A tyrosine on a helix of ribosome-associated protein Y, from Bdellovibrionales, marks the site explored here: three residues from one loop of the starting nanobody gather against it. All structures and binding effects below are predicted by computation, and none is measured.

Target: MKLNYTFKHLDHSESLETYTEERMAEVGRFLLREGYGNVYFSKVKNEFCVEISVNTREKYFKATAYGPDVYGAVDACAEKMEKQFLKTNKQYKDHKKPELTKGARQETFSRWKKAA

Starting nanobody: QVQLVETGGGLVQPGGSLRLSCTASGFNSLLYAVNWVRQAPGKGLEWLSGIRIVDGKTYYADSVKGRFTISRDNAKNTLYLQMNSLQPDDTAVYFCAKARRYRLGVIGDVSAMEYWGQGTQVTVSS

Folding the sequences together gives this model.
């Protein structure tokens, strides 16, 4: 997913762009169609605001989050986006995405369960 | 293949210092959080410290704040735990651990850690 970034009332941050790119790549795995995203970062008084929008050919998605930690606000936006993508997949009438993950939970934790 | 490897454990006298290392491999970036956790003999897992890789923000359990310092080599996928003023009750196996996904709520949550190193033994004895 390609993301455009806009910074209002705070300095440009390559680390924030990289972090947002990685977080949105994780949730973008649930997007059925290729999308184009806009990310807006702003600071209003003592809080950061992050707004992420995603346009696809058929759907528009938007998430906004505030907080004293801009990386935390990015995480909140990504989580809201993930929920919207998953909800759209279940309600999608013309194309149904195959189930992605089953049965992966056991192998990783059973080893550590015994070590504890 | 995600892999975490701890090194730097050993025997140290009370009041001494030790630096542990955690080397990460098998994933594309450390844009997540990595944590130090210990297990003393006969006890459960205790979270000690975490670092958010993207900006280096650090977090400490109250039990080790002021004595332990987590840090990162900017050029490498290597994290450090500097332990000062060690006492016998710091004797434990020390692990580095990582959740599958970083979220604000998974720093300090041992139950969310999905990737673990083999651990390194630290023994503090007189």
């Amino acid at each position: 997913m390609k993301l455009n970034y806009t910074f209002k009332h705070l300095d440009h941050s390559e680390s924030l762009e990289t972090y947002t790119e990685e977080r949105m790549a994780e949730v973008g795995r649930f997007l059925l169609r290729e999308g184009y995203g806009n990310v807006y970062f702003s600071k209003v008084k003592n809080e950061f605001c992050v707004e992420i929008s995603v346009n696809t050919r058929e759907k528009y998605f938007k998430a906004t989050a505030y907080g004293p930690d801009v990386y935390g606000a990015v995480d909140a936006c990504a989580e809201k986006m993930e929920k919207q993508f998953l909800k759209t997949n279940k309600q999608y009438k013309d194309h149904k995405k195959p189930e992605l993950t089953k049965g992966a939970r056991q192998e990783t934790f059973s080893r550590w369960k015994k070590a504890a | 293949q995600v892999q975490l490897v701890e090194t730097g454990g050993g025997l140290v006298q009370p009041g001494g210092s030790l630096r542990l290392s955690c080397t990460a491999s098998g994933f594309n970036s450390l844009l997540y959080a990595v944590n130090w956790v210990r297990q003393a003999p006969g006890k459960g897992l205790e979270w000690l410290s975490g670092i958010r890789i993207v900006d280096g923000k650090t977090y400490y359990a109250d039990s080790v704040k002021g004595r332990f310092t987590i840090s990162r080599d900017n050029a490498k996928n290597t994290l450090y735990l500097q332990m000062n003023s060690l006492q016998p009750d710091d004797t434990a196996v020390y692990f580095c651990a990582k959740a599958r996904r970083y979220r604000l709520g998974v720093i300090g949550d041992v139950s969310a850690m999905e990737y673990w190193g083999q651990g390194t033994q630290v023994t503090v004895s007189s």

Numbering is sequential along each chain, not by an antibody scheme. The tyrosine is target Y71, met by R52, V54 and D55 of the binder's second binding loop, CDR2. R52 also forms a salt bridge with target D69, V54 touches target S15 and Y19, and L31 in CDR1 rests against target T18 and E22. Each variant builds on the best design so far, and mutations carry forward only where stated.

## Variant 1

Binder A33 in CDR1 makes no steady target contact, while Y102 in CDR3 grazes target Y19, R23 and D75. What do A33→M and Y102→F do together?

Prediction: The variant is a better predicted binder, and both mutations stay. Their own contacts are unchanged, but binder L30 gains a backbone hydrogen bond to target E22, and L31 reaches target R23. Neither mutation can be credited alone.

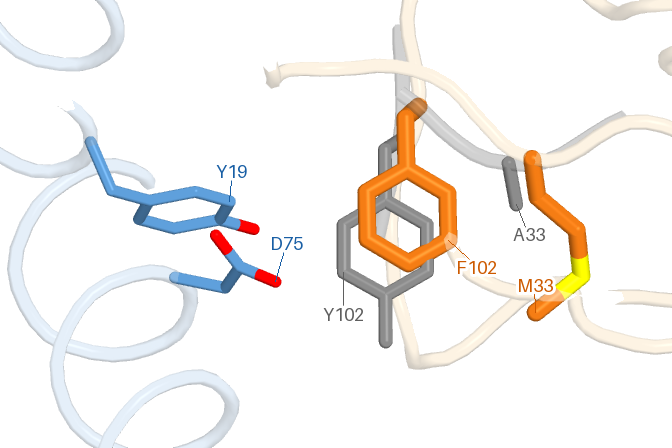
A33→M and Y102→F with target Y19 and D75, showing old side chains in gray, new ones in orange and target residues in blue. These views use one predicted model apiece and draw its polar contacts as dashes; the text counts only contacts that most of the models share.

## Variant 2

Binder S29 in CDR1 only brushes target E22. How does S29→T fare?

Prediction: It is less likely to bind, by the model, and has no reliable pose. Threonine's extra methyl group may disturb the loop.

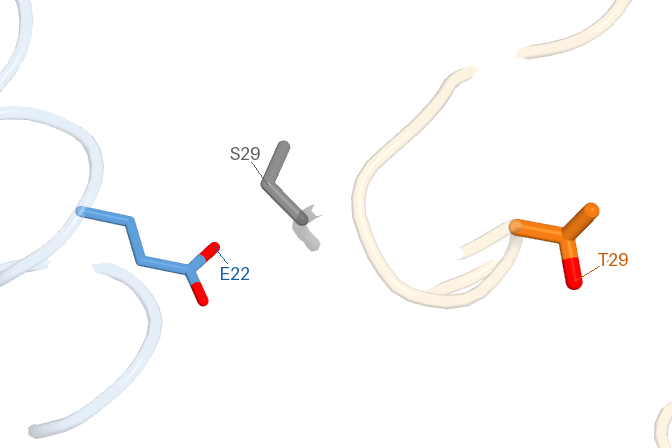
S29→T laid onto the earlier pose, with target E22.

## Variant 3

Binder V54 lies against target Y19 and Y71. What follows from V54→P?

Prediction: Binding is predicted to be far weaker, with no convincing placement. Proline may bend CDR2 away from the tyrosines.

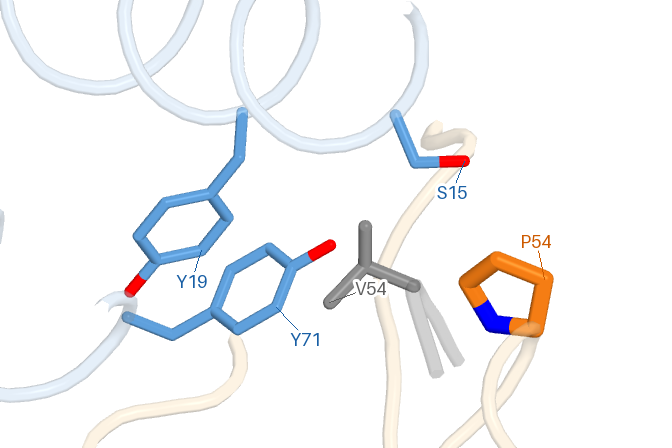
V54→P with target S15, Y19 and Y71.

## Variant 4

Binder L31 nestles against target Y19, E22 and R23. What if L31→K puts a positive charge there?

Prediction: This is a far poorer predicted binder, with an uncertain pose. Lysine could pair with E22, but probably loses leucine's compact fit and repels R23.

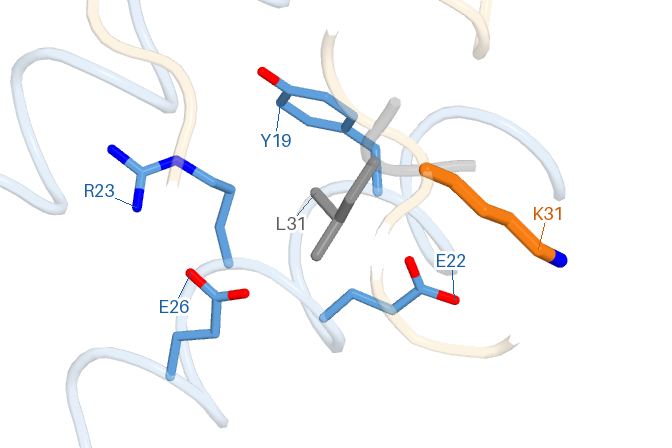
L31→K with target Y19, E22, R23 and E26.

## Variant 5

How does a negative charge, L31→D, fare against the same three target residues?

Prediction: The model finds it far less likely to bind and cannot place it reliably. Losses with both charges suggest that this patch favors nonpolar contact with the tyrosine ring and the charged residues' carbon stems.

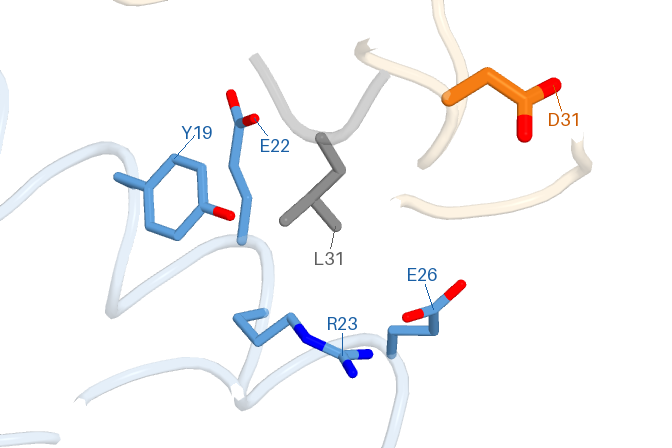
L31→D laid onto the earlier pose, with target Y19, E22, R23 and E26.

## Variant 6

Binder L31 covers that patch, while R52 pairs with target D69. What happens with L31→Y and R52→H?

Prediction: The variant is predicted to bind far more weakly, and no trustworthy pose emerges. Tyrosine may be too bulky, and the shorter, mostly neutral histidine may lose the salt bridge. Either or both could be responsible.

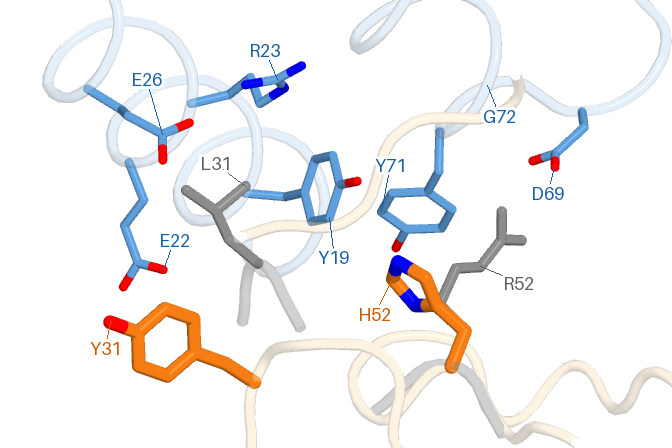
L31→Y and R52→H laid onto the earlier pose, with target residues including Y19, E22, R23 and D69.

## Variant 7

Binder S111 in CDR3 has no lasting target contact. Does S111→K matter?

Prediction: Predicted binding is about the same. The lysine likewise finds no steady partner.

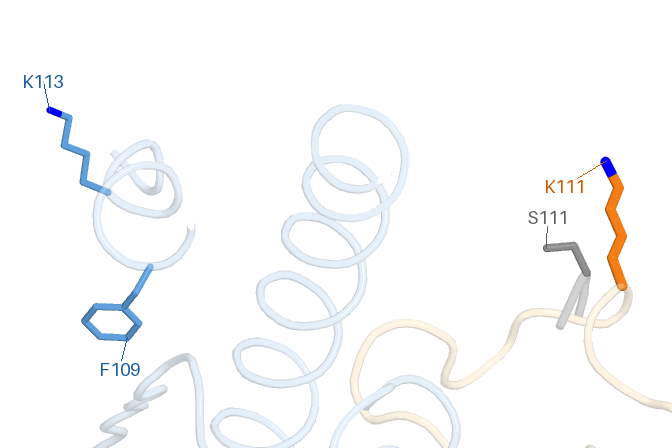
S111→K with target F109 and K113.

## Variant 8

Binder L30 in CDR1 leans on target T18 and Y19, and its backbone hydrogen-bonds to E22. What does L30→P do?

Prediction: It gives a far poorer predicted binder with no settled pose. Proline lacks a backbone amide hydrogen, so it probably breaks the bond to E22.

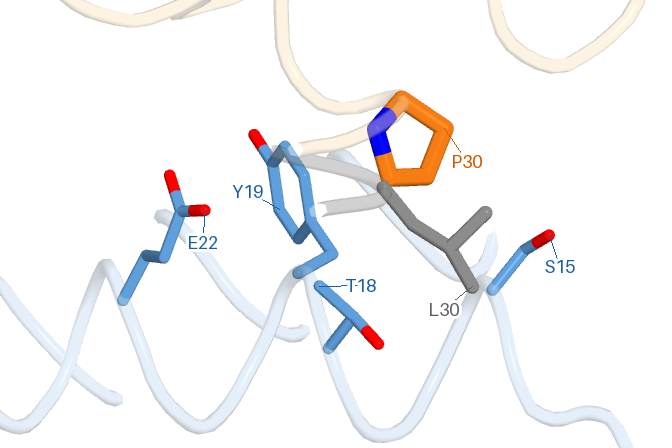
L30→P with target S15, T18, Y19 and E22.

## Variant 9

Binder A99, early in CDR3, has no steady target partner. What comes of A99→G?

Prediction: The variant is predicted to bind more tightly, and G99 is kept. It makes no steady contact either, but the pose shifts. Binder R100 gains a salt bridge to target E26, R101 trades bridges with target E26 and E82 for one with D75, and F102 settles against target R23. Glycine's flexibility may permit this rearrangement.

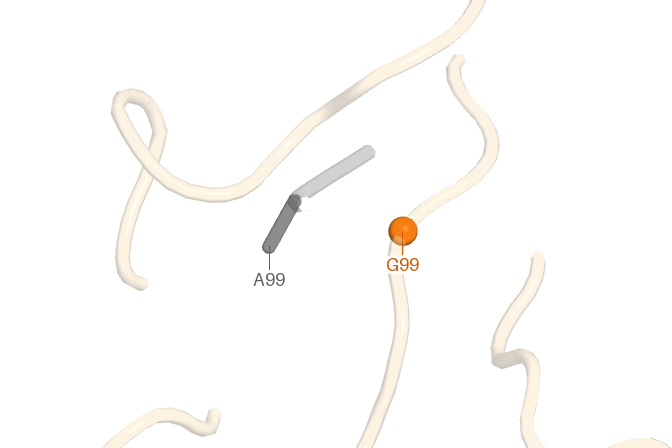
A99→G, with no target residue close enough to draw.

## Variant 10

Binder V34 in CDR1 also lacks steady target contact. How does V34→D fare?

Prediction: It is more likely to bind, by the model, so D34 carries forward. The aspartate gains no target partner, and binder F102 loses a backbone hydrogen bond to target R23. The contacts do not explain the improvement.

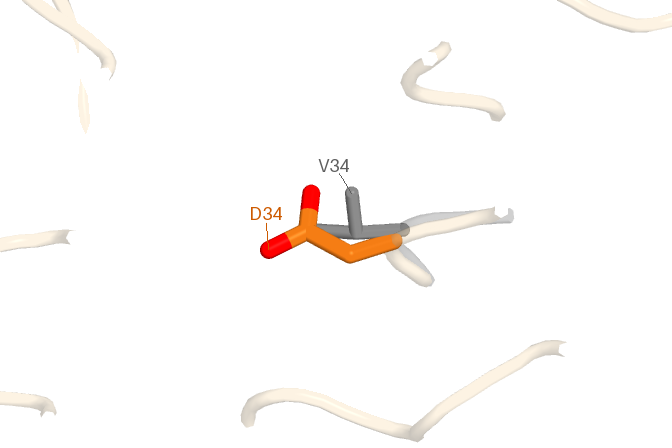
V34→D, with no target residue within drawing range.

## Variant 11

Binder S29 now hydrogen-bonds to target E22, and V54 still meets target Y19 and Y71. What about S29→R with V54→M?

Prediction: Far weaker binding is predicted, without a dependable pose. Either longer side chain could crowd the interface, but their effects cannot be separated.

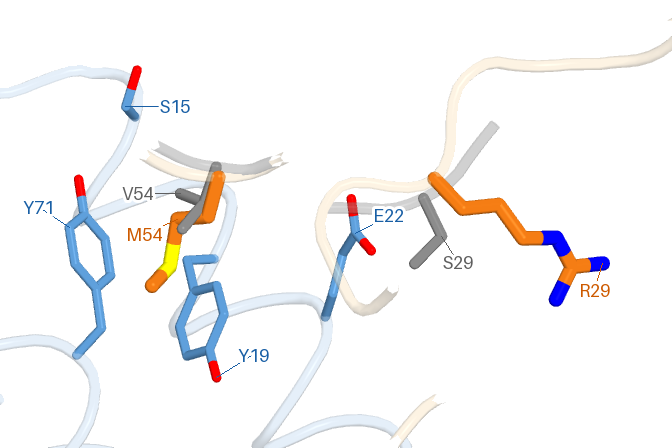
S29→R and V54→M laid onto the earlier pose, with target S15, Y19, E22 and Y71.

## Variant 12

What if V54→H replaces the binder's valine with a ring beside those two tyrosines?

Prediction: The result is a far poorer predicted binder. H54 still touches both, but binder D55 loses contact with target Y71. The larger, more polar ring may displace its neighbor.

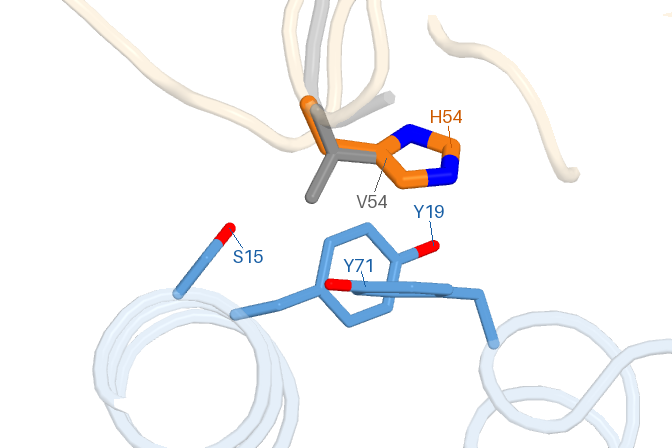
V54→H with target S15, Y19 and Y71.

## Variant 13

Binder D55 rests against target Y71. What is the effect of D55→S?

Prediction: By the model, the variant is far less likely to bind, and its placement is uncertain. Serine may offer Y71 too little surface or fail to hold the CDR2 turn.

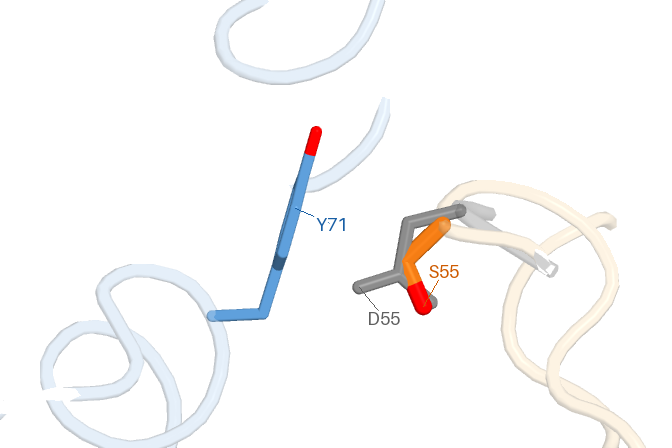
D55→S laid onto the earlier pose, with target Y71.

## Variant 14

Neither I53 nor K57 in the binder's CDR2 steadily touches the target. What do I53→W and K57→A bring?

Prediction: The variant is predicted to bind far more weakly. Neither new residue makes steady contact. Binder F102 gains a backbone hydrogen bond to target D75, while L30 loses its own to target E22. One or both mutations may reshape the loops indirectly.

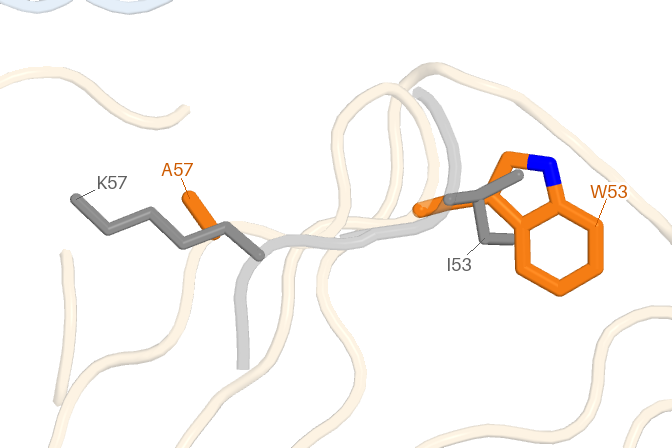
I53→W and K57→A, with no target residue near enough to show.

## Variant 15

In the best design so far, binder R101 in CDR3 no longer holds a steady target contact. What does R101→T do?

Prediction: It makes a far better predicted binder, and T101 is kept. Threonine has no steady contact either, but binder F102 gains contact with target D69 and Y71, while R100 comes near the like-charged target R23. Better seating of F102 may outweigh that repulsion.

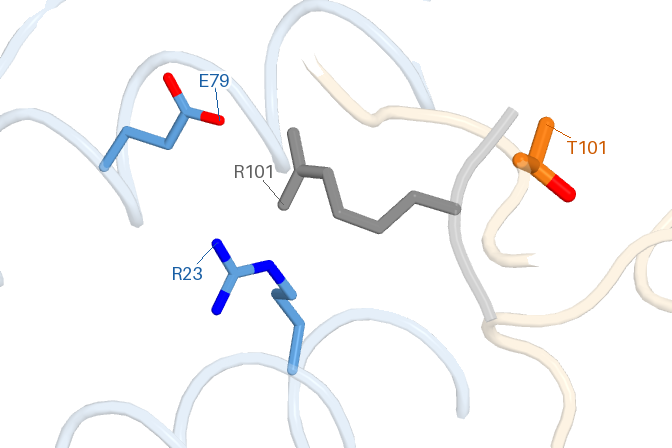
R101→T with target R23 and E79.

## Variant 16

Binder L104 in CDR3 has no persistent target contact. How does L104→G fare?

Prediction: It is about as likely to bind, by the model. Glycine makes no steady contact either, suggesting that the leucine contributes little.

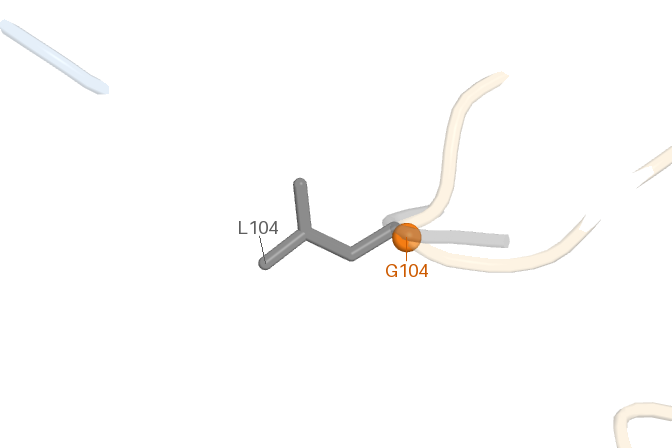
L104→G, with no target residue close enough to draw.

## Variant 17

Binder V110 in CDR3 lacks a steady target partner. What follows from V110→P?

Prediction: Modelled binding is essentially unchanged. Proline adds no lasting contact, and this stretch of loop seems to tolerate it.

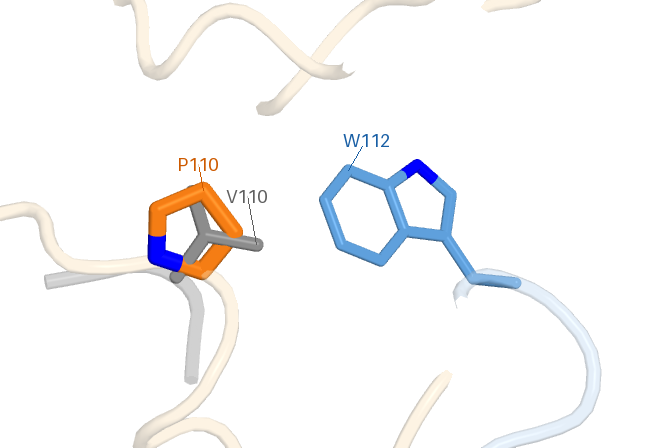
V110→P with target W112, the old binder laid onto the new pose.

## Variant 18

Binder E114 in CDR3 makes no steady target contact. Does shortening it through E114→D matter?

Prediction: The variant is a comparable predicted binder. Aspartate keeps the charge and remains without a target partner.

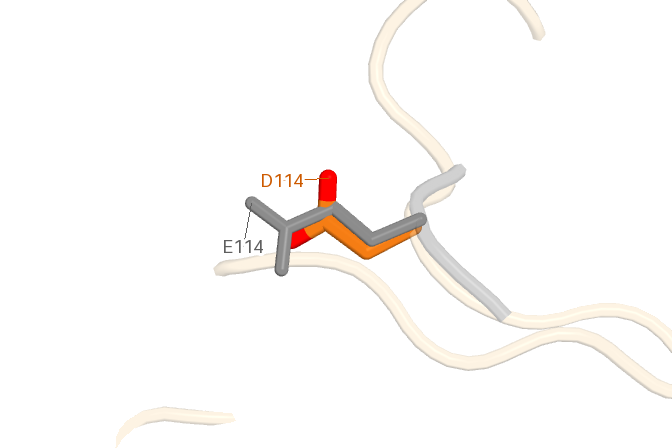
E114→D, with no target residue within drawing range.

## What this target wants

The best design overall is variant 15, carrying A33→M, V34→D, A99→G, R101→T and Y102→F. It is a far better predicted binder than the start, with a confidently modelled interface.

Final nanobody: QVQLVETGGGLVQPGGSLRLSCTASGFNSLLYMDNWVRQAPGKGLEWLSGIRIVDGKTYYADSVKGRFTISRDNAKNTLYLQMNSLQPDDTAVYFCAKGRTFRLGVIGDVSAMEYWGQGTQVTVSS

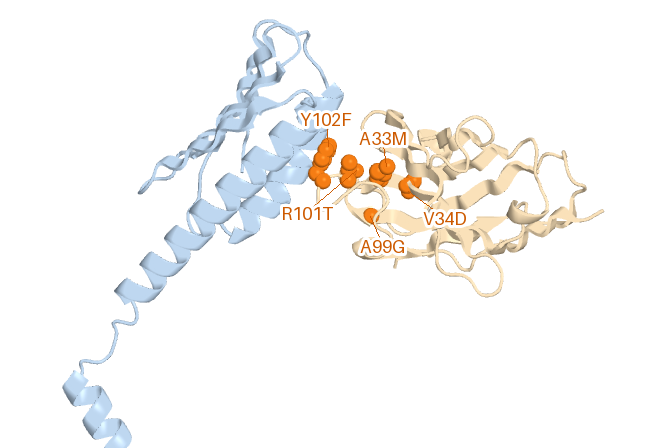
The final complex, with the target pale blue, the binder pale orange and side chains that differ from the start as orange spheres.

The predictions favor compact nonpolar side chains around the target's tyrosines: binder L30 and L31 against Y19, and V54 against both Y19 and Y71. The aromatic F102 meets both too, along with target D69, G72 and D75, and binder D55 is favored over serine beside Y71. Polar partners serve the target's acidic residues: a small S29 and the L30 backbone hydrogen-bond to E22, while R52 and R100 form salt bridges with D69 and E26, respectively.

The predictions disfavor charge at binder position 31, proline at 30 or 54, histidine at 54 and threonine at 29, while the mutations at 104, 110, 111 and 114 matter little. They favor preserving the CDR1 and CDR2 contacts and adjusting nearby residues, as with D34, G99 and T101, though I53→W with K57→A shows that such indirect changes can also be costly.